User: The site I want to bind is chemically mixed. Strands offer greasy side chains (isoleucine, methionine, phenylalanine) beside threonines and serine, while nearby loops add glutamates and exposed backbone. A binder has to cover the grease without stranding its own polar groups. The target is the translation initiation factor 5A-like N-terminal domain-containing protein from a Candidatus Woesearchaeota archaeon.

Target sequence: MTDLKKLKKGNYIIYEGEPCVIKDLKFVVYGTHSHTKAKIELEGLFSGKKIQTSLPLHEQLQETDIIRKCATVISKQKDKIQIMDTVNFETLDANIDSNLSEQAIEGDNVTYIQHGNSIKVIEIRKGN

Starting minibinder, 64 residues: NPIIERLIKNLTRLYTLLIEVISEAIEKGISLSDKDVKRKIMVYLRYISQVEKAIKEQIKKALQ

Predicted structure:
């Protein structure tokens, strides 16, 4: 658990059971005795959900690390894609946004993230 | 050995995909030289080769 005041834009936290990235963090002072709260903008890494909330500075948040990994597309469906990690050759079923799925073909290199059982392709590398 | 089991499962998946793409092309009368069919075949063959090498290395370690 990490004190909210120690966090900044670009940090990852678990919010309502989902890993999120802090997109913006502003401190707002209320009242004459400086009762400070943080206005936080979050984006769910797997859902894409955008969250705006206000929390006290002493709020304890679960900070997390998200590792970006490389894989190759081996099979695709509409909202799911099967990939093979290029380092350990593990085959994974990953979520993918429909706009990225339309562009992906077998053999493409992709960047994916993983947290628990959640796996998502976030970028297609067309670098040929 | 759980690493070997995972690699064998992945190899089986790759061979299944290879067989499926070839069988579908034959069913539809599409040449194996078709750009899309050939690309998939080459992808699967490349990764089959890499996974087979990884399996062989794991087996050599297990026989030590």
């Amino acid at each position: 658990m990490t004190d909210l005041k120690k966090l900044k834009k670009g940090n990852y936290i678990i919010y309502e059971g989902e890993p999120c990235v802090i997109k913006d963090l502003k401190f707002v002072v209320y009242g004459t005795h400086s009762h400070t709260k943080a206005k936080i903008e979050l984006e769910g890494l797997f859902s894409g959900k955008k969250i705006q909330t206000s929390l006290p500075l002493h709020e304890q948040l679960q900070e997390t690390d998200i590792i970006r990994k490389c894989a190759t597309v081996i099979s695709k469906q509409k909202d799911k894609i099967q990939i093979m990690d290029t380092v350990n050759f593990e085959t994974l079923d990953a979520n993918i946004d429909s706009n990225l799925s339309e562009q992906a073909i077998e053999g493409d290199n992709v960047t994916y993230i993983q947290h628990g059982n959640s796996i998502k392709v976030i970028e297609i590398r067309k670098g040929n | 050995n759980p690493i070997i089991e995972r690699l064998i499962k992945n190899l089986t998946r790759l061979y299944t995909l290879l067989i499926e793409v070839i069988s579908e092309a034959i069913e539809k009368g599409i040449s194996l030289s078709d750009k899309d069919v050939k690309r998939k075949i080459m992808v699967y063959l490349r990764y089959i080769s890499q996974v087979e090498k990884a399996i062989k290395e794991q087996i050599k370690k297990a026989l030590q």

Two of the binder's helices face the target. How should I read the outcomes we discuss?

Expert: As computed, not measured: the structures and the verdicts on binding both come from a model's scoring of the interface. Each round is judged against the working design, which changes only when a replacement is predicted to beat it.

User: Start with tyrosine 44 to glutamate, on the binder's second helix. Tyr44 packs against the target's Ile74 and hydrogen-bonds to that residue's backbone. Would you rate the replacement as positive, negative or null for predicted affinity?

Expert: Negative, most likely; the predicted loss is plain, so Tyr44 stays. The model no longer settles on a reliable placement for Glu44, so no new contacts can be read. A likely reason is that glutamate brings a charge, and no aromatic ring, to a greasy isoleucine.

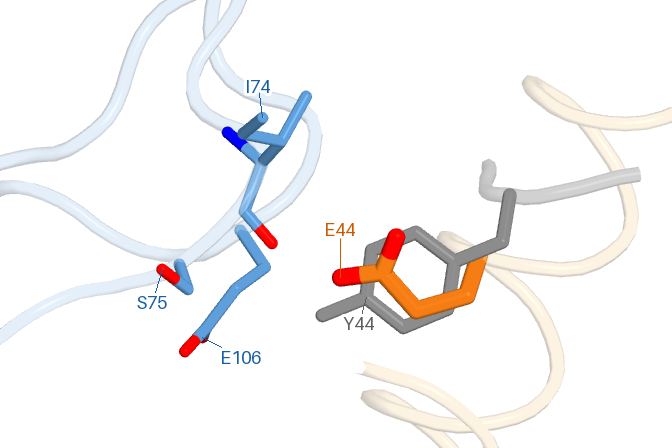
Tyrosine 44 to glutamate near the target's Ile74, Ser75 and Glu106, with the old side chain in gray, the new one in orange and the target's residues in blue. Dashes in these pictures mark polar contacts in a single prediction; the description keeps to bonds found in a majority of the models.

User: Next, a double replacement: arginine 13 to isoleucine on the first helix and arginine 46 to isoleucine on the second. Arg13 packs on the target's Gln82 and hydrogen-bonds to it; Arg46 has no lasting contact with the target. How would you characterise the predicted outcome?

Expert: Improved binding, by a plain margin in the prediction, so both isoleucines enter the working design. Ile13 gives up the hydrogen bond to Gln82 and packs on the target's Thr91 instead, while Ile46 still touches nothing on the target. Isoleucine may simply suit the methyl group of Thr91 better than a charged arginine does, but the two changes came together, so the gain can't be assigned to either.

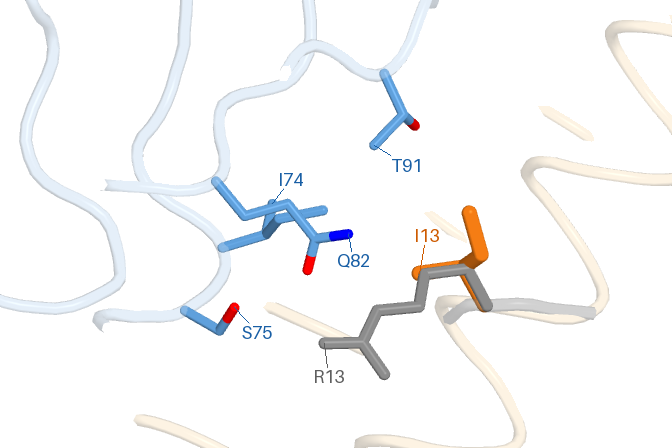
Arginine 13 to isoleucine, shown with the target's Ile74, Ser75, Gln82 and Thr91.

User: Now leucine 7 to tyrosine with arginine 39 to isoleucine. Leu7, on helix one, packs on the target's Phe89. Arg39, on helix two, packs on the target's Ile105, forms a salt bridge with Glu106 and hydrogen-bonds to the backbone of Glu106. Does this pair sacrifice predicted binding strength?

Expert: Yes, strength is sacrificed, and the predicted drop is large. The working design keeps Leu7 and Arg39. Neither new residue has a placement the model trusts. Isoleucine can't form a salt bridge with Glu106, which probably hurts, though the round doesn't separate that from the effect of Tyr7.

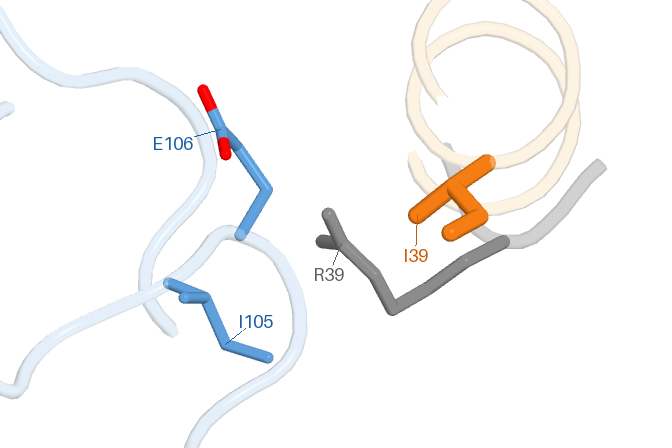
Arginine 39 to isoleucine, shown with the target's Ile105 and Glu106.

User: Leucine 17 to alanine, then. Leu17 sits on helix one and packs on the target's Ile74 and Ser75. What's the predicted binding outcome?

Expert: A reduction, and a plain one by the model's reckoning, so Leu17 remains. Ala17 can't be placed dependably, which leaves its contacts unknown. The likely cause is size: alanine has much less greasy surface to offer Ile74.

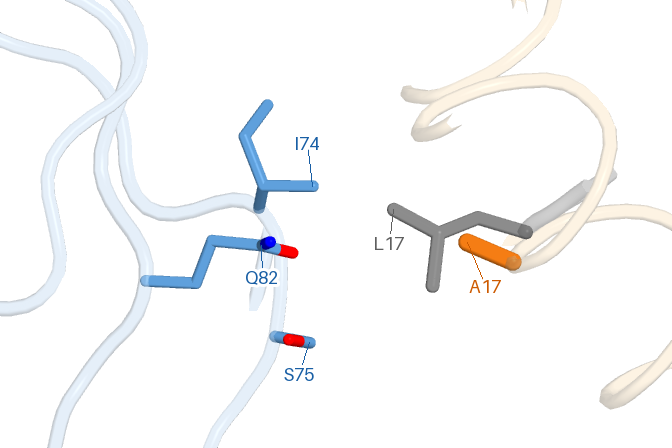
Leucine 17 to alanine, shown with the target's Ile74, Ser75 and Gln82.

User: What about a pair at the same patch: leucine 17 to isoleucine plus tyrosine 44 to methionine? Leu17 packs on the target's Ile74 and Ser75, and Tyr44 packs on Ile74 while hydrogen-bonding to its backbone. Could the pair weaken the predicted interaction?

Expert: Yes, it likely weakens it, and by a large amount. Both original residues stay. The model is unsure where either new side chain goes. Methionine is greasy enough for Ile74 but can't supply tyrosine's hydrogen bond, a plausible part of the loss; how much belongs to Ile17 is not shown here.

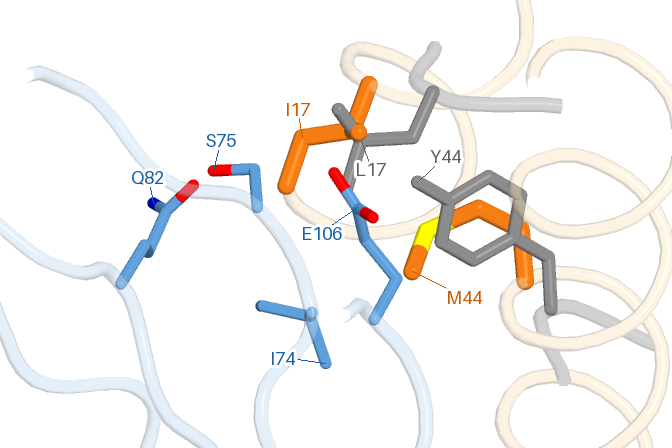
Leucine 17 to isoleucine and tyrosine 44 to methionine, shown with the target's Ile74, Ser75, Gln82 and Glu106.

User: True or false: lysine 40 to glutamate strengthens predicted binding to the target? Lys40, on helix two, packs on the target's Glu106.

Expert: False; binding is predicted to get much weaker, and Lys40 is kept. No trustworthy position emerges for Glu40. The probable reason is charge: a positive lysine suits the negative Glu106, whereas a second glutamate would be repelled by it.

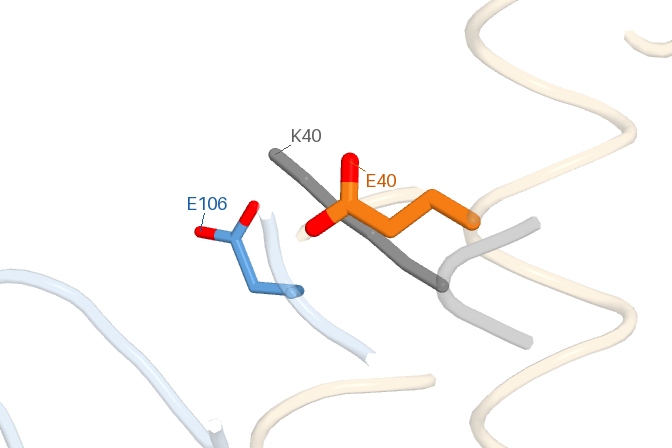
Lysine 40 to glutamate, shown with the target's Glu106.

User: Further along helix two, take alanine 54 to glycine. Ala54 packs on the target's Phe89. Positive, negative or null for predicted affinity?

Expert: Negative, most likely, with a plain predicted loss, so the alanine stays. Gly54 makes no lasting contact with the target, and neighbouring Val51 loses its own packing on Phe89. Glycine has no side chain to lay against the ring, which probably accounts for at least some of this.

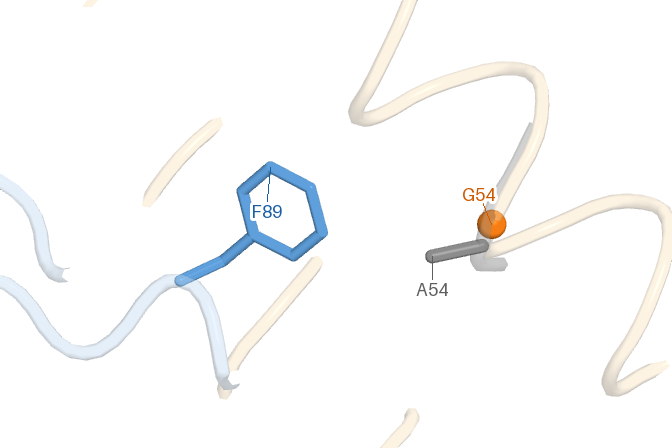
Alanine 54 to glycine, shown with the target's Phe89.

User: Back on helix one, consider arginine 6 to methionine. Arg6 packs on the target's Glu90 and hydrogen-bonds to the backbone of Asn88. How would you characterise the predicted result?

Expert: Improved binding, plainly so in the prediction, and Met6 joins the working design. It still packs on Glu90 but drops the hydrogen bond to Asn88. That is surprising, since arginine's charge should suit a glutamate. Perhaps methionine covers the carbon chain of Glu90 without the cost of burying a charge.

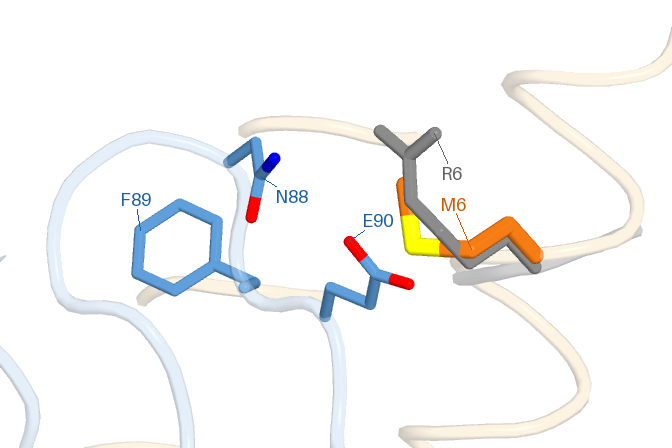
Arginine 6 to methionine, shown with the target's Asn88, Phe89 and Glu90.

User: Asparagine 10 to arginine comes next. On helix one, Asn10 packs on the target's Met84, Glu90 and Thr91, and its side chain hydrogen-bonds to the backbone of Phe89 and Thr91 and to the Thr91 side chain. Does the replacement sacrifice predicted strength?

Expert: Yes, strength is sacrificed, with a large predicted fall. Asn10 stays in place. The model finds no dependable arrangement for Arg10. Arginine is far bulkier than asparagine, and it probably can't fit where the smaller side chain made its hydrogen bonds.

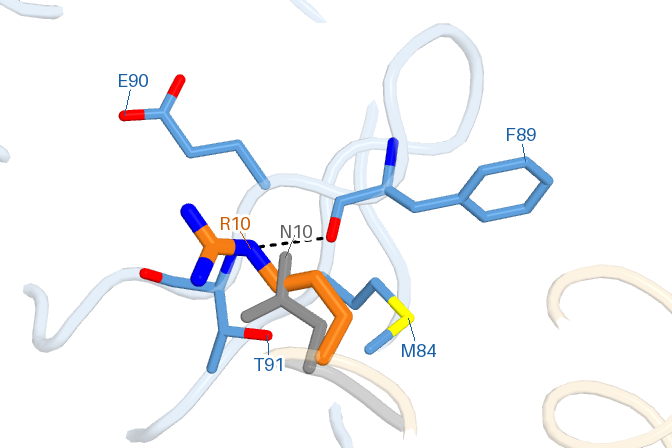
Asparagine 10 to arginine, shown with the target's Met84, Phe89, Glu90 and Thr91.

User: On helix two, Gln50 packs on the target's Phe89. What's the predicted binding outcome of glutamine 50 to methionine?

Expert: No meaningful shift in the prediction, so the working design keeps glutamine. Met50 also packs on Phe89. The two side chains are similar in length, which may be why one can stand in for the other.

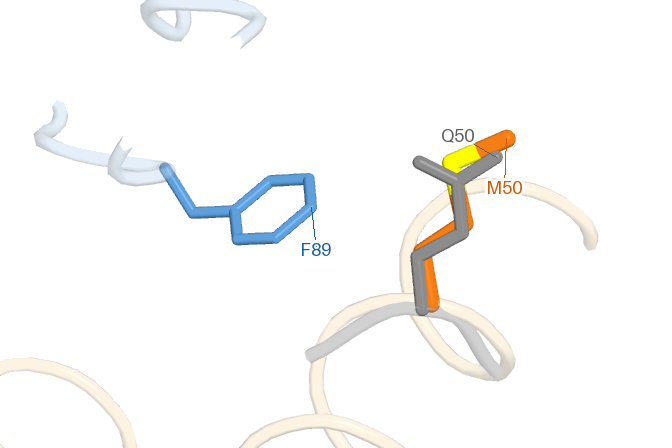
Glutamine 50 to methionine, shown with the target's Phe89.

User: And isoleucine 59 to valine, near the end of helix two? Ile59 has no lasting contact with the target. Could the swap weaken the predicted interaction?

Expert: Unlikely; it should stay similar, and Ile59 is retained. Val59 doesn't reach the target either. A small change between two greasy residues away from the interface would be expected to matter little.

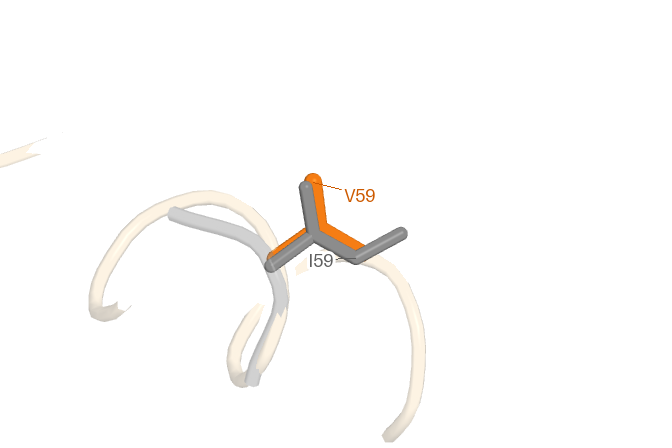
Isoleucine 59 to valine, with no target residue close enough to be drawn.

User: Here is another pair on helix one: methionine 6 back to arginine, with isoleucine 13 to phenylalanine. Met6 packs on the target's Glu90 and Ile13 on its Thr91. True or false: the pair strengthens predicted binding?

Expert: False; binding is predicted to get much weaker, and Met6 and Ile13 both stay. Arg6 only grazes Asn88 and Glu90. Phe13 packs on Gln82 as well as Thr91, while Asn10 loses its packing on Glu90. Restoring Arg6 merely undoes an earlier plain gain, so the larger drop suggests that the bulkier Phe13 also costs something, though it was never tried alone.

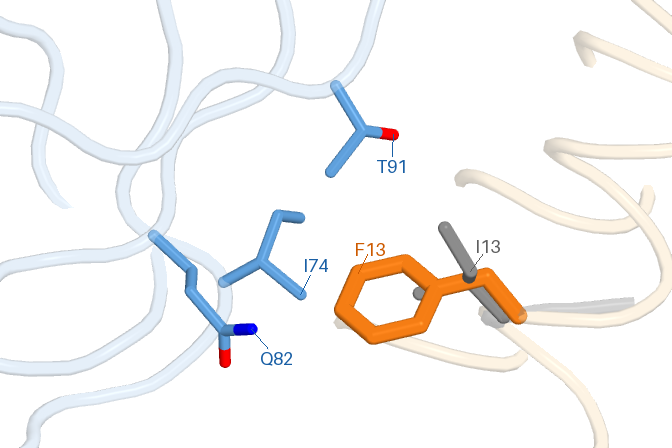
Isoleucine 13 to phenylalanine, shown with the target's Ile74, Gln82 and Thr91.

User: Return to Gln50 and its packing on the target's Phe89. How do you rate glutamine 50 to histidine for predicted affinity: positive, negative or null?

Expert: Null, most likely, so glutamine holds its place. His50 packs on Phe89 too. With the contact preserved, the position seems to accept an aromatic ring as readily as a flexible chain.

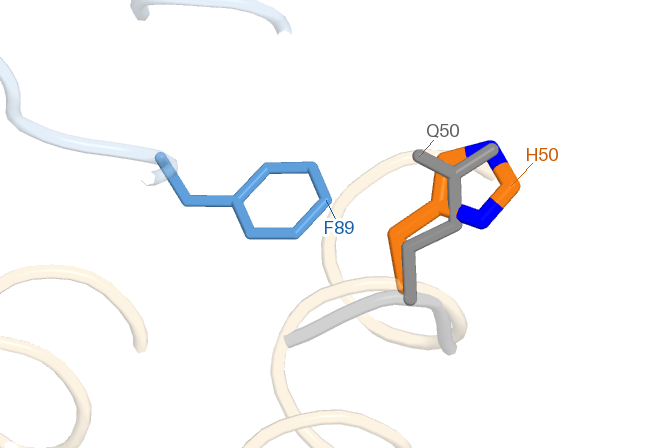
Glutamine 50 to histidine, shown with the target's Phe89.

User: Val43, on helix two, packs on the target's Gly107. How would you characterise the predicted outcome of valine 43 to tryptophan?

Expert: Impaired binding, with a large predicted loss; Val43 remains. Trp43 has no placement worth reading contacts from. Tryptophan is much larger than valine, and there may be no room for it against Gly107.

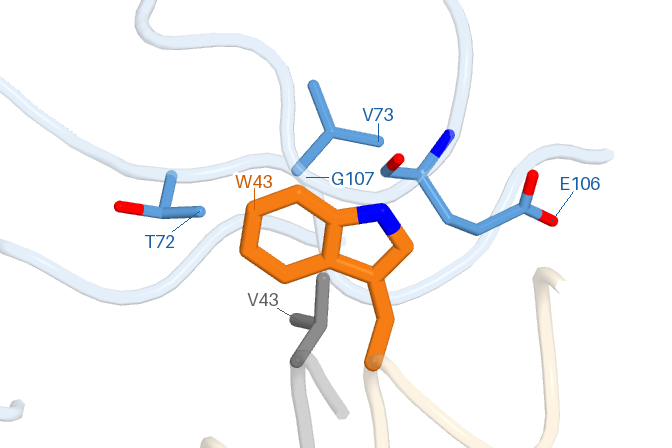
Valine 43 to tryptophan, shown with the target's Thr72, Val73, Glu106 and Gly107.

User: One more option where Gln50 meets the target's Phe89: glutamine 50 to asparagine. Does it sacrifice predicted strength?

Expert: Yes, some strength is sacrificed; the predicted loss is plain, and glutamine stays. Yet Asn50 still packs on Phe89, so the contacts don't explain the result. Asparagine is shorter than glutamine, methionine or histidine, and reduced reach is one possible reason.

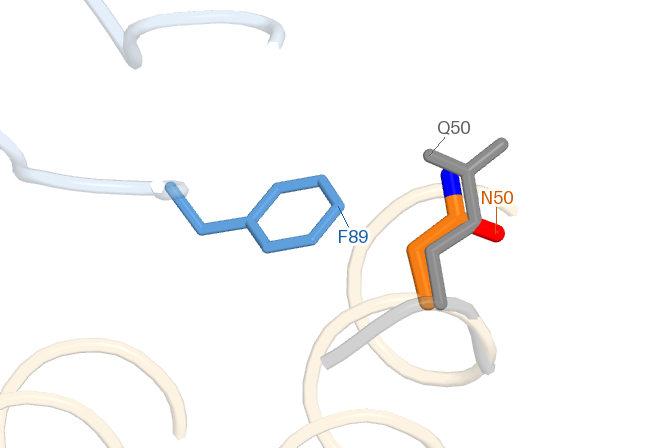
Glutamine 50 to asparagine, shown with the target's Phe89.

User: Asn10 again, this time asparagine 10 to serine. Asn10 packs on the target's Met84, Glu90 and Thr91, with side-chain hydrogen bonds to the backbone of Phe89 and Thr91 and to the side chain of Thr91. What's the predicted binding outcome?

Expert: An improvement, and a large one in the prediction, so Ser10 enters the working design. It keeps every one of those hydrogen bonds while losing the packing on Met84, Glu90 and Thr91. Serine may gain by being small: it meets the same polar partners with less polar bulk to bury.

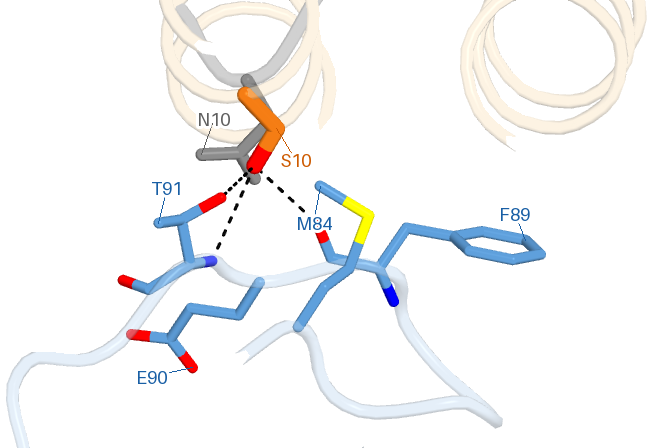
Asparagine 10 to serine, shown with the target's Met84, Phe89, Glu90 and Thr91.

User: Now leucine 17 to isoleucine by itself. Leu17 packs on the target's Ile74 and Ser75. Could this weaken the predicted interaction?

Expert: Yes, it likely weakens it, by a plain margin, and Leu17 stays. Ile17 makes only glancing contact with Ile74, Ser75 and Gln82. Elsewhere, Leu14 loses its packing on Met84, Arg39 on Ile105 and Tyr47 on Phe89. Both residues are greasy and equal in size, so the difference probably lies in shape, with isoleucine branching closer to the helix.

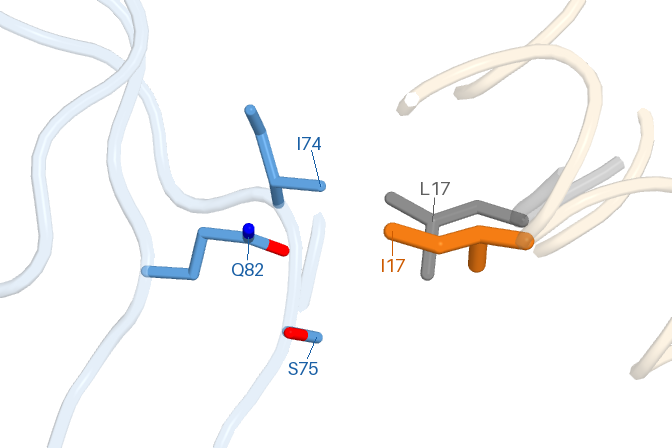
Leucine 17 to isoleucine, shown with the target's Ile74, Ser75 and Gln82.

User: True or false: leucine 7 to isoleucine together with leucine 14 to glutamate strengthens predicted binding? On helix one, Leu7 packs on the target's Phe89 and Leu14 on its Met84.

Expert: False; binding is predicted to get much weaker, so both leucines are kept. Neither replacement can be positioned with confidence. Putting a charged glutamate against greasy Met84 is the likelier problem, but Ile7 was changed at the same time and can't be cleared.

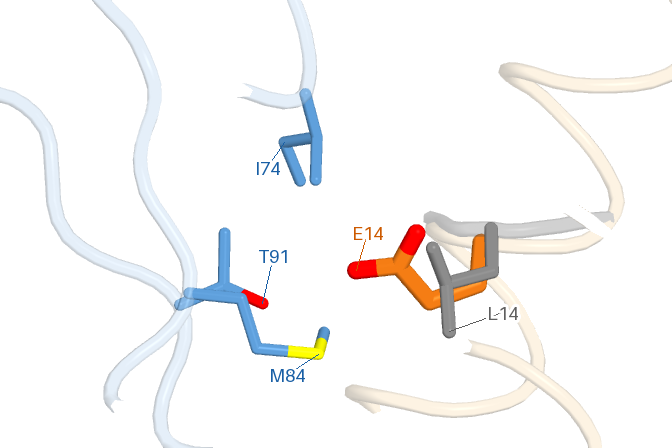
Leucine 14 to glutamate, laid onto the earlier design's pose, with the target's Ile74, Met84 and Thr91.

User: Then arginine 39 to tyrosine with valine 43 to tyrosine, both on helix two. Arg39 packs on the target's Ile105, with a salt bridge to Glu106 and a hydrogen bond to its backbone; Val43 packs on Gly107. Positive, negative or null for predicted affinity?

Expert: Negative, most likely, and the predicted loss is large; Arg39 and Val43 stay. Tyr39 keeps only the hydrogen bond to the Glu106 backbone. Tyr43 actually gains contacts: it packs on Ile74, Glu106 and Gly107 and hydrogen-bonds to the backbone of Val73 and Gly107. Lys40, however, loses its packing on Glu106. The missing salt bridge may outweigh the additions, though the pair doesn't settle which change does the harm.

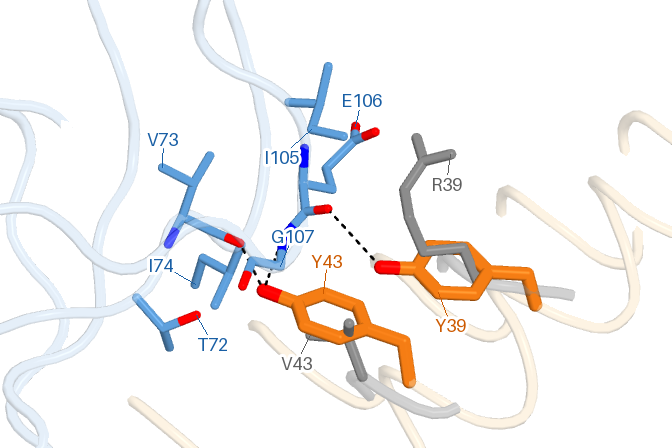
Arginine 39 to tyrosine and valine 43 to tyrosine, shown with the target's Thr72, Val73, Ile74, Ile105, Glu106 and Gly107.

User: Where does that leave the working design?

Expert: It is the best of the set, predicted to bind far better than the starting design. It carries Met6, Ser10, Ile13 and Ile46.

Best design: NPIIEMLIKSLTILYTLLIEVISEAIEKGISLSDKDVKRKIMVYLIYISQVEKAIKEQIKKALQ

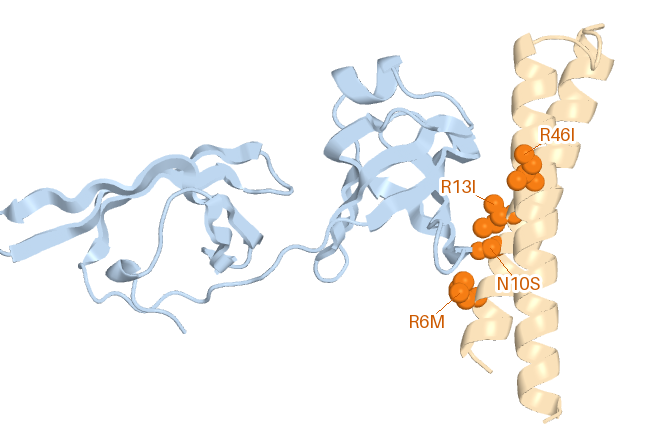
The whole complex, with the target in pale blue, the binder in pale orange and the side chains that differ from the start as orange spheres.

User: So what does this target want from a binder?

Expert: The predictions favor two helices with distinct jobs. On helix one, keep position 10 small and polar: serine holds the hydrogen bonds to Phe89 and Thr91, and arginine is strongly disfavored. Around it, use greasy side chains: methionine at 6 beside Glu90, leucine at 17 against Ile74, where both alanine and isoleucine cost strength, and leucines at 7 and 14 over Phe89 and Met84. Isoleucine at 13 looks good beside Thr91. The evidence at 7, 13 and 14 comes only from paired replacements, so hold those three more loosely.

On helix two, match the charge of Glu106 with lysine at 40 and, less certainly, arginine at 39. Keep valine at 43, since tryptophan there is strongly disfavored. Tyrosine at 44 serves Ile74 with both a ring and a hydrogen bond. Against Phe89, alanine at 54 beats glycine, while position 50 tolerates glutamine, methionine or histidine but not the shorter asparagine. Tyr47 and Val51 also contact the target, but no replacement tested them.

Above all, avoid negative charge near Glu106 or on the greasy patches, avoid bulk at 10 and 43, and don't judge a replacement by its contacts alone: Ser10 packs on less than asparagine did, yet is predicted to bind far better.